Engineer: The target is an HTH gntR-type domain-containing protein from Enterocloster clostridioformis.

Target sequence: MKSIAKQRIDSIVYERLLENIKKGVWKSGDKLPSEPELSKQLSVSRASVRSALNKLKVIGLIEVRKGFLCVGRRGAF

Starting nanobody, numbered sequentially: QVQLQESGGGLVQPGGSLRLSCAASGSIFSNAVFGWYRQPPGKQREWVATIFASGFPAYADSVKGRFAISRDNAKNTVYLQMNDLKPEDTAVYYCNAYHADEDSWGQGTQVTVSS

Analyst: All the structures and binding changes here are computed predictions, not lab measurements.

Engineer: Pick the right word for the nanobody's binding with T50->L + D101->Q: stronger or weaker?

Analyst: Neither; it is predicted to be about equal, so the starting design stays. In CDR2, T50 rests against target I12, and leucine also reaches target R8 and I9. In CDR3, Q101 gives up aspartate's faint contact with target K6. The broader contact at 50 brings no net gain in this pairing.

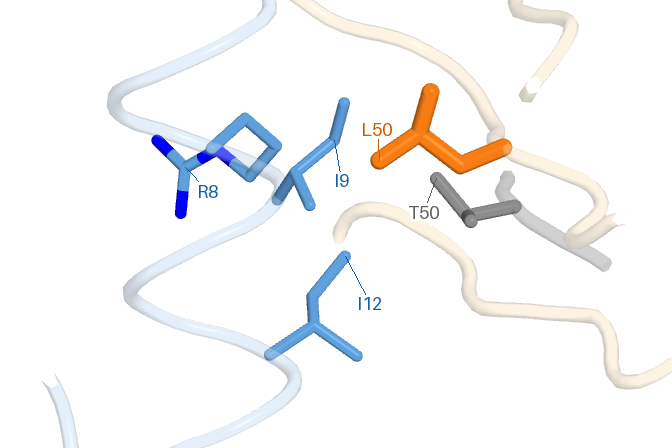
T50->L beside target R8, I9 and I12, with old side chains gray, new ones orange and target residues blue. Only one of the repeated predictions is pictured each time, with dashes for its possible hydrogen bonds; the description keeps to bonds found in a majority of the models.

Engineer: Would N31->E + V33->M be considered affinity-maturing?

Analyst: No, predicted affinity erodes badly, and the variant has no reliable placement. Both sites are in CDR1, where N31 has no lasting target contact and V33 sits against target I9. Methionine may be too long for that spot.

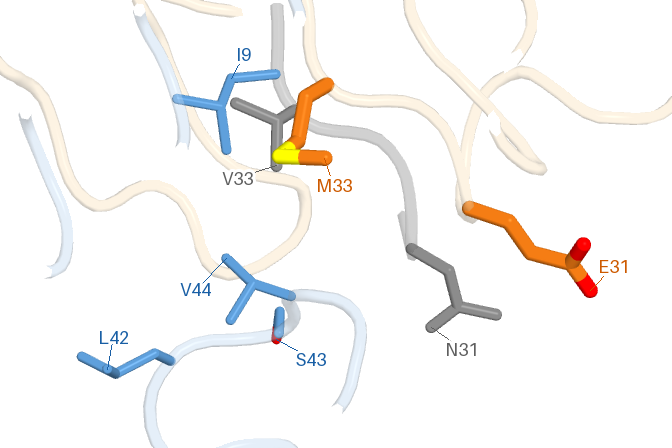
V33->M and N31->E, with target I9, L42, S43 and V44.

Engineer: If F52->D + S54->L were built, would it beat the working design?

Analyst: Probably not; it is predicted to fall far short, with no trustworthy binding mode. In CDR2, S54 makes no stable contact, but F52 covers target I9, I12, V13 and V44. Putting a charge against that hydrophobic patch is the likely problem.

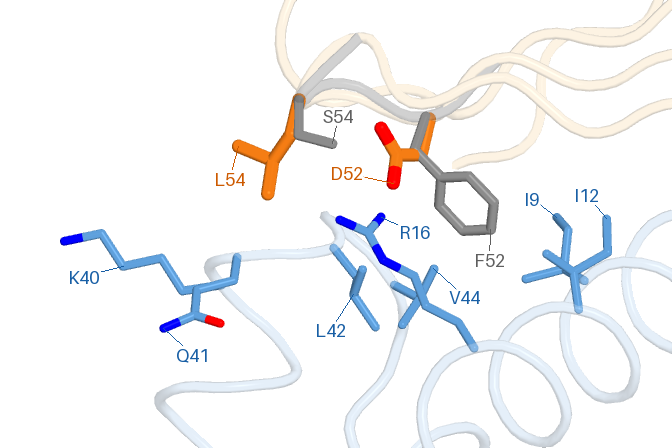
F52->D and S54->L laid onto the earlier pose, near target I9, I12, R16 and V44.

Engineer: What's your best estimate for V33->S + A53->S + S54->N + N96->V: does it strengthen, weaken or preserve binding?

Analyst: Weakens, by this estimate. S33 only grazes target I9, and binder F52 loses target V13. N54 gains a hydrogen bond to the target's Q41 backbone and contact with S43, while S53 and V96 hardly reach the target. The new polar contacts may not repay the lost hydrophobic ones.

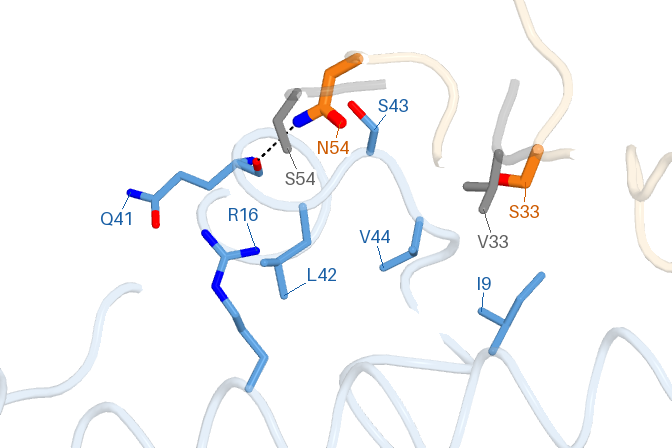
S54->N and V33->S, with target I9, Q41 and S43.

Engineer: So if I introduce N31->A + F52->Y, does binding go down?

Analyst: Yes, it drops sharply in the prediction, and the placement becomes uncertain. Since binder N31 has no regular contact, I suspect tyrosine's hydroxyl suits the hydrophobic patch under F52 poorly.

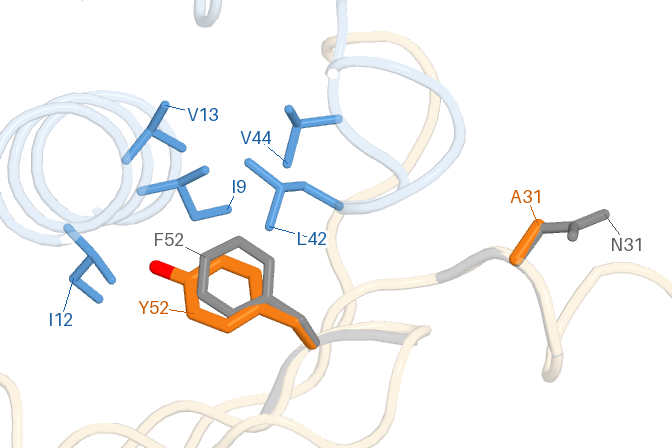
F52->Y and N31->A laid onto the earlier pose, near target I9, I12, V13 and V44.

Engineer: Is binding stronger or weaker with N31->L + S54->D?

Analyst: Stronger, as predicted, and this becomes the working design. Binder position 31 stays off the target. Where S54 had no partner, aspartate forms a salt bridge with the positively charged target R16, which plausibly explains the gain.

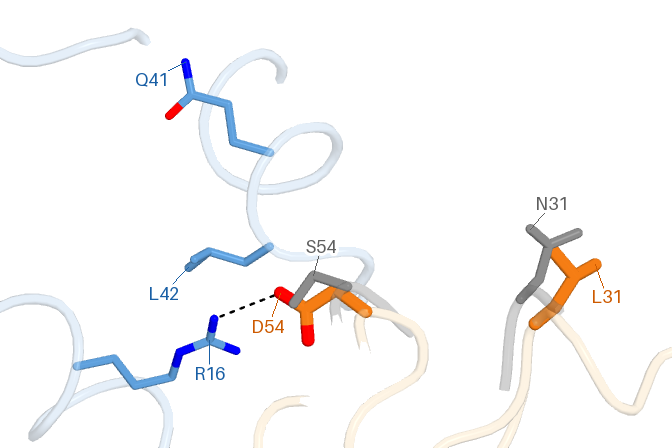
S54->D and N31->L, with target R16, Q41 and L42.

Engineer: Does D54->S + E102->T count as affinity maturation?

Analyst: No, it erodes predicted affinity, so D54 stays. Serine trades the salt bridge for glancing contacts with target R16, L42 and S43. CDR3 position 102 engages nothing either way, which strengthens the case for the charge pair.

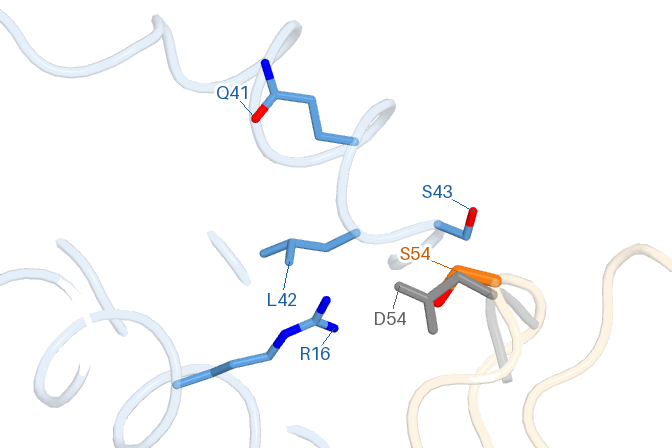
D54->S beside target R16, L42 and S43.

Engineer: Would a D54->I + A58->M variant outdo the working design?

Analyst: Probably not; the prediction is far weaker and gives no dependable pose. Isoleucine cannot form the salt bridge with target R16. Methionine may also crowd target I12, which the small A58 of CDR2 touches.

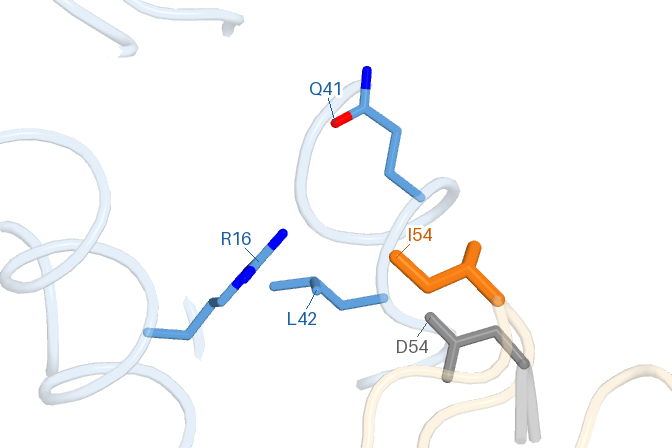
D54->I, with target R16, Q41 and L42.

Engineer: How do you estimate F34->V + F56->Y + A100->G + D103->E affects binding?

Analyst: It strengthens it, by this estimate, and all four changes are carried forward. In CDR2, Y56 lies against target R16 as phenylalanine did. In CDR3, E103 keeps aspartate's hydrogen bond to target S3. Binder positions 34 and 100 remain out of contact, so the contacts don't explain the gain.

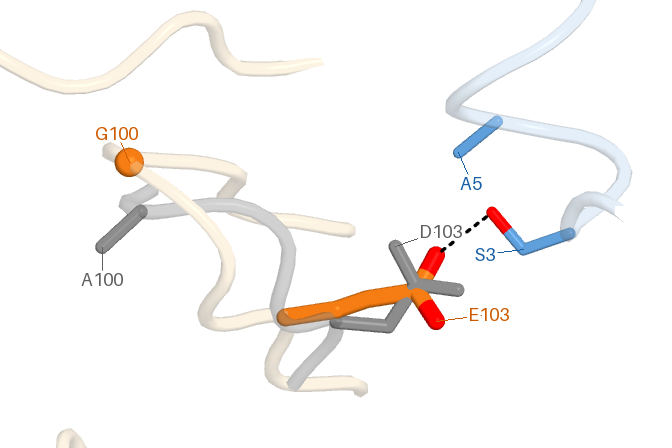
D103->E and A100->G, with target S3 and A5.

Engineer: If I make D54->Y + E103->V, does binding fall?

Analyst: Yes, predicted binding falls steeply. Y54 leans on target S43 instead of pairing with R16. V103 cannot make the side-chain hydrogen bond to target S3 and only brushes A5, which framework Y37 loses. Giving up both polar anchors is the probable cost.

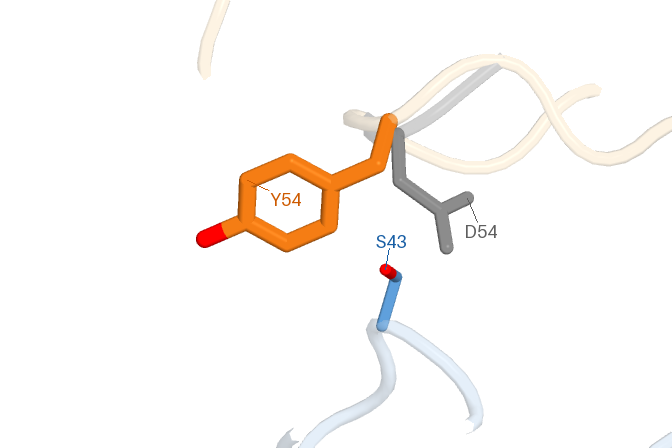
D54->Y near target S43, with the old binder laid onto the new pose.

Engineer: Stronger or weaker for I28->D + Y98->Q?

Analyst: Neither; the two are predicted about equal, and the working design stands. CDR1 position 28 stays away from the target. In CDR3, Q98 contacts target K6 and I9 as tyrosine did, suggesting that an aromatic ring is not essential there.

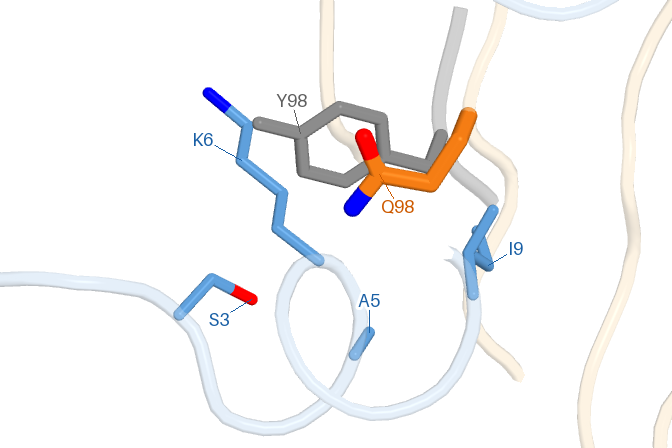
Y98->Q beside target K6 and I9.

Engineer: Would you call Y56->P + A58->V affinity-maturing?

Analyst: No, predicted affinity declines. P56 replaces the ring's contact with target R16 by a backbone hydrogen bond. V58 still meets target I12, but framework W47 loses it, and binder F52 trades target I9 and V13 for R16. The hydrophobic center appears to loosen.

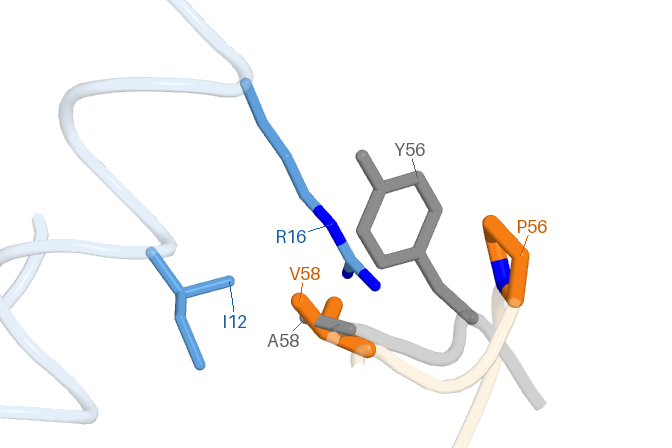
Y56->P and A58->V, with target I12 and R16.

Engineer: Suppose F52->W + Y98->N were built. Would it bind better than the working design?

Analyst: Probably not; it is expected to fall well short. W52 reaches target R16 and L42 but lets go of I9. N98 keeps target I9 and hydrogen-bonds to K6. The added contacts don't account for the drop; the larger ring may fit less well.

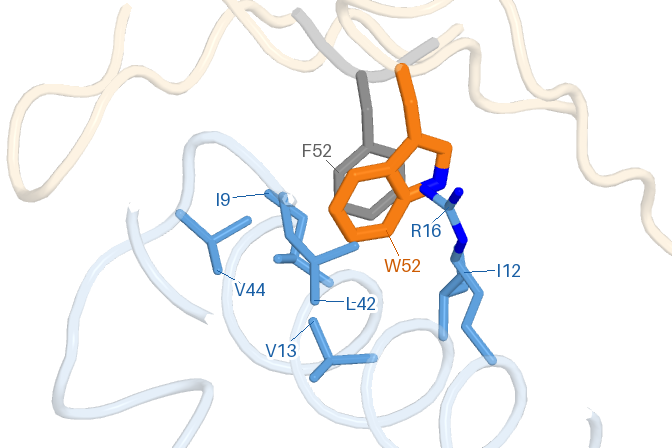
F52->W among target I9, I12, V13, R16, L42 and V44.

Engineer: By your estimate, does Y56->D + E103->Y strengthen, weaken or preserve binding?

Analyst: It weakens it greatly, by this estimate, even though D56 adds a salt bridge to target R16. Y103 exchanges the hydrogen bond with target S3 for contact with A5 and K6, and binder F52 loses target I9 and V44. Another charge pair apparently cannot offset that rearrangement.

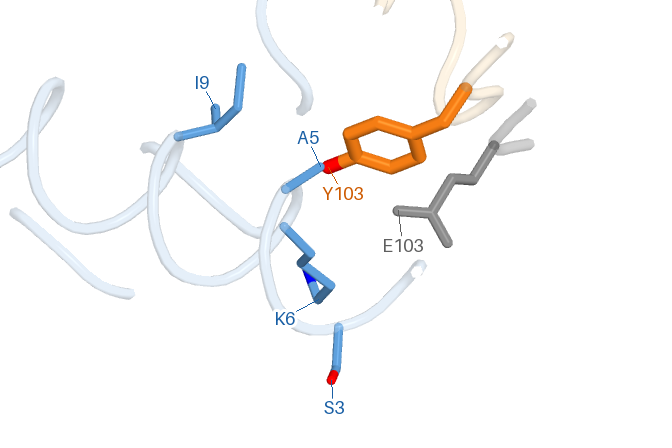
E103->Y, with target S3, A5, K6 and I9.

Engineer: And with V33->M + Y56->Q, does binding go down?

Analyst: Yes, a long way in the prediction, with no convincing pose. The variant removes the compact valine beside target I9 and the ring against target R16. Methionine at 33 has now accompanied two large losses, though never alone.

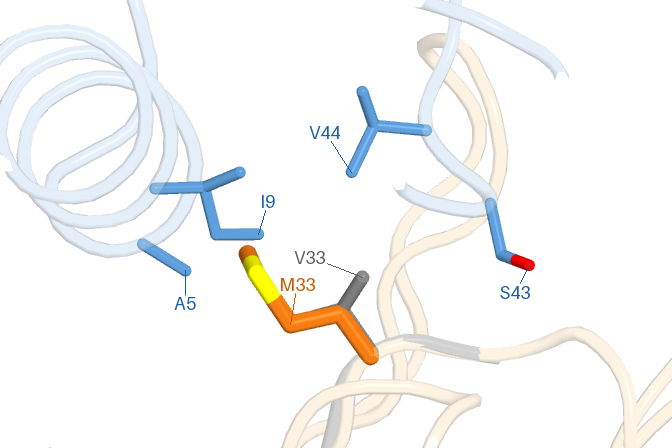
V33->M laid onto the earlier pose, near target A5, I9, S43 and V44.

Engineer: Which word fits binding with F52->N + Y56->D, stronger or weaker?

Analyst: Weaker, by a wide predicted margin, and the placement is unreliable. Both CDR2 rings give way to short polar side chains, which probably leaves the patch around target I12 and V13 poorly covered.

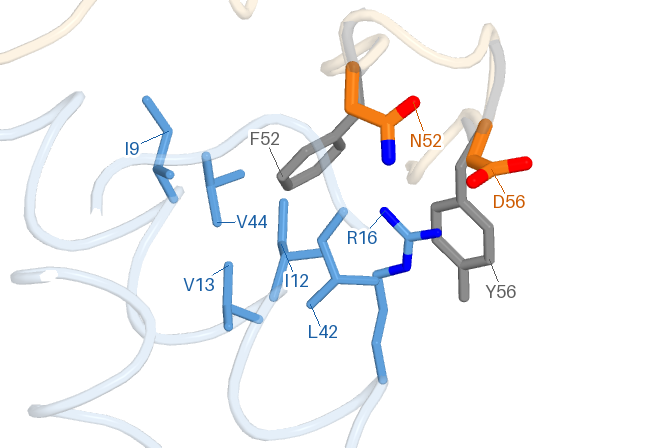
F52->N and Y56->D laid onto the earlier pose, near target I12, V13, R16 and V44.

Engineer: Is A32->L + Y98->L an affinity-maturing change?

Analyst: Yes, it matures predicted affinity and becomes the working design. L98 keeps tyrosine's contacts with target K6 and I9 and adds A5. The binder's D101 backbone gains a hydrogen bond to target K6, although F52 loses target I9. Leucine may fit this helix more snugly, but L32 in CDR1 could contribute without touching the target.

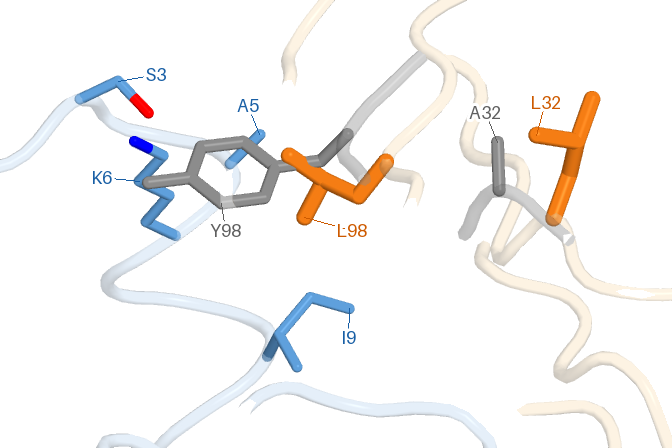
Y98->L and A32->L, with target A5, K6 and I9.

Engineer: Would F52->W + E103->L come out ahead of the working design?

Analyst: Probably not; it is predicted to trail far behind, and the binder shifts. W52 trades target V13 and V44 for R16 and L42, while L103 leaves target S3 for I9. Binder V33 and Y37 lose their contacts, and framework R45 comes close to target R8, where like charges may repel.

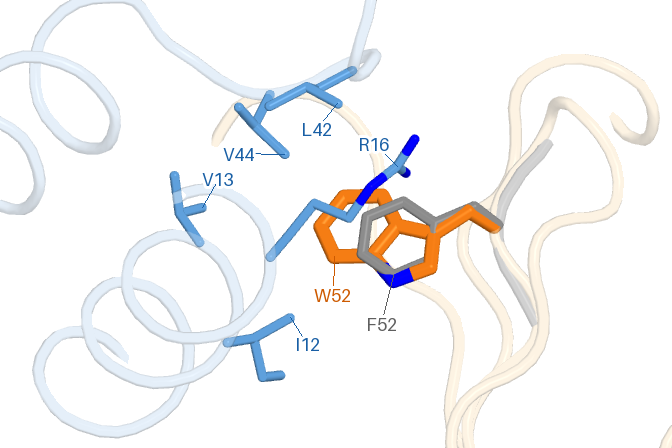
F52->W near target I12, V13, R16, L42 and V44, with the old binder laid onto the new pose.

Engineer: What is your estimate for binding with V33->T + D54->N?

Analyst: It weakens greatly, by this estimate. N54 swaps the salt bridge with target R16 for a hydrogen bond to the Q41 backbone and contact with S43. T33 only skims target I9, which binder L98 loses and F52 regains, and F52 leaves target V13. Similar shapes seem unable to replace the charge and the nonpolar surface.

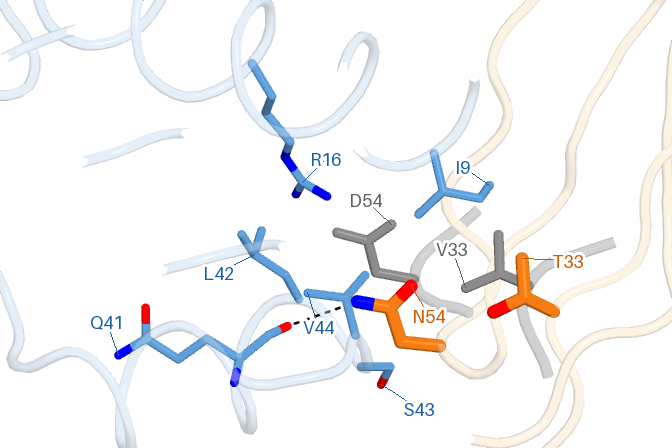
V33->T and D54->N, with target I9, R16, Q41 and S43.

Engineer: Which design is best overall?

Analyst: The one carrying N31->L + A32->L + F34->V + S54->D + F56->Y + Y98->L + A100->G + D103->E. It is predicted to bind far better than the start, with a confidently modelled interface in which Y56 also hydrogen-bonds to target E19.

Its sequence is: QVQLQESGGGLVQPGGSLRLSCAASGSIFSLLVVGWYRQPPGKQREWVATIFADGYPAYADSVKGRFAISRDNAKNTVYLQMNDLKPEDTAVYYCNALHGDEESWGQGTQVTVSS

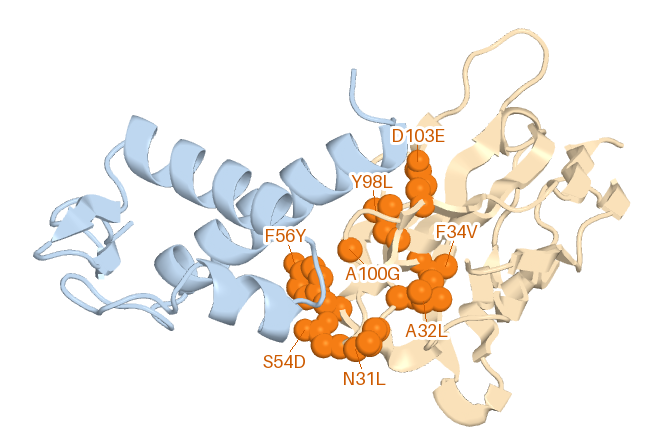
The final complex, with the target pale blue, the binder pale orange and side chains that differ from the start as orange spheres.

Engineer: What does this target want from a binder?

Analyst: The predictions favor close hydrophobic cover of its first helix, with a polar anchor toward each end. Binder F52 covers target I12, V13 and V44, V33 meets I9, and leucine at 98 spans A5, K6 and I9, though glutamine seems tolerated there. Binder W47, T50 and A58 surround target I12, while framework Y37 and W105 cover I4.

For the anchors, they favor aspartate at binder 54 with an aromatic ring at 56, both against target R16, and an acidic residue at binder 103 hydrogen-bonding to target S3.

They disfavor replacing F52, even with another aromatic, putting longer or polar side chains at 33, removing the ring at 56, and losing the acid at 54 or 103. Every step combines changes, so these individual preferences are inferences.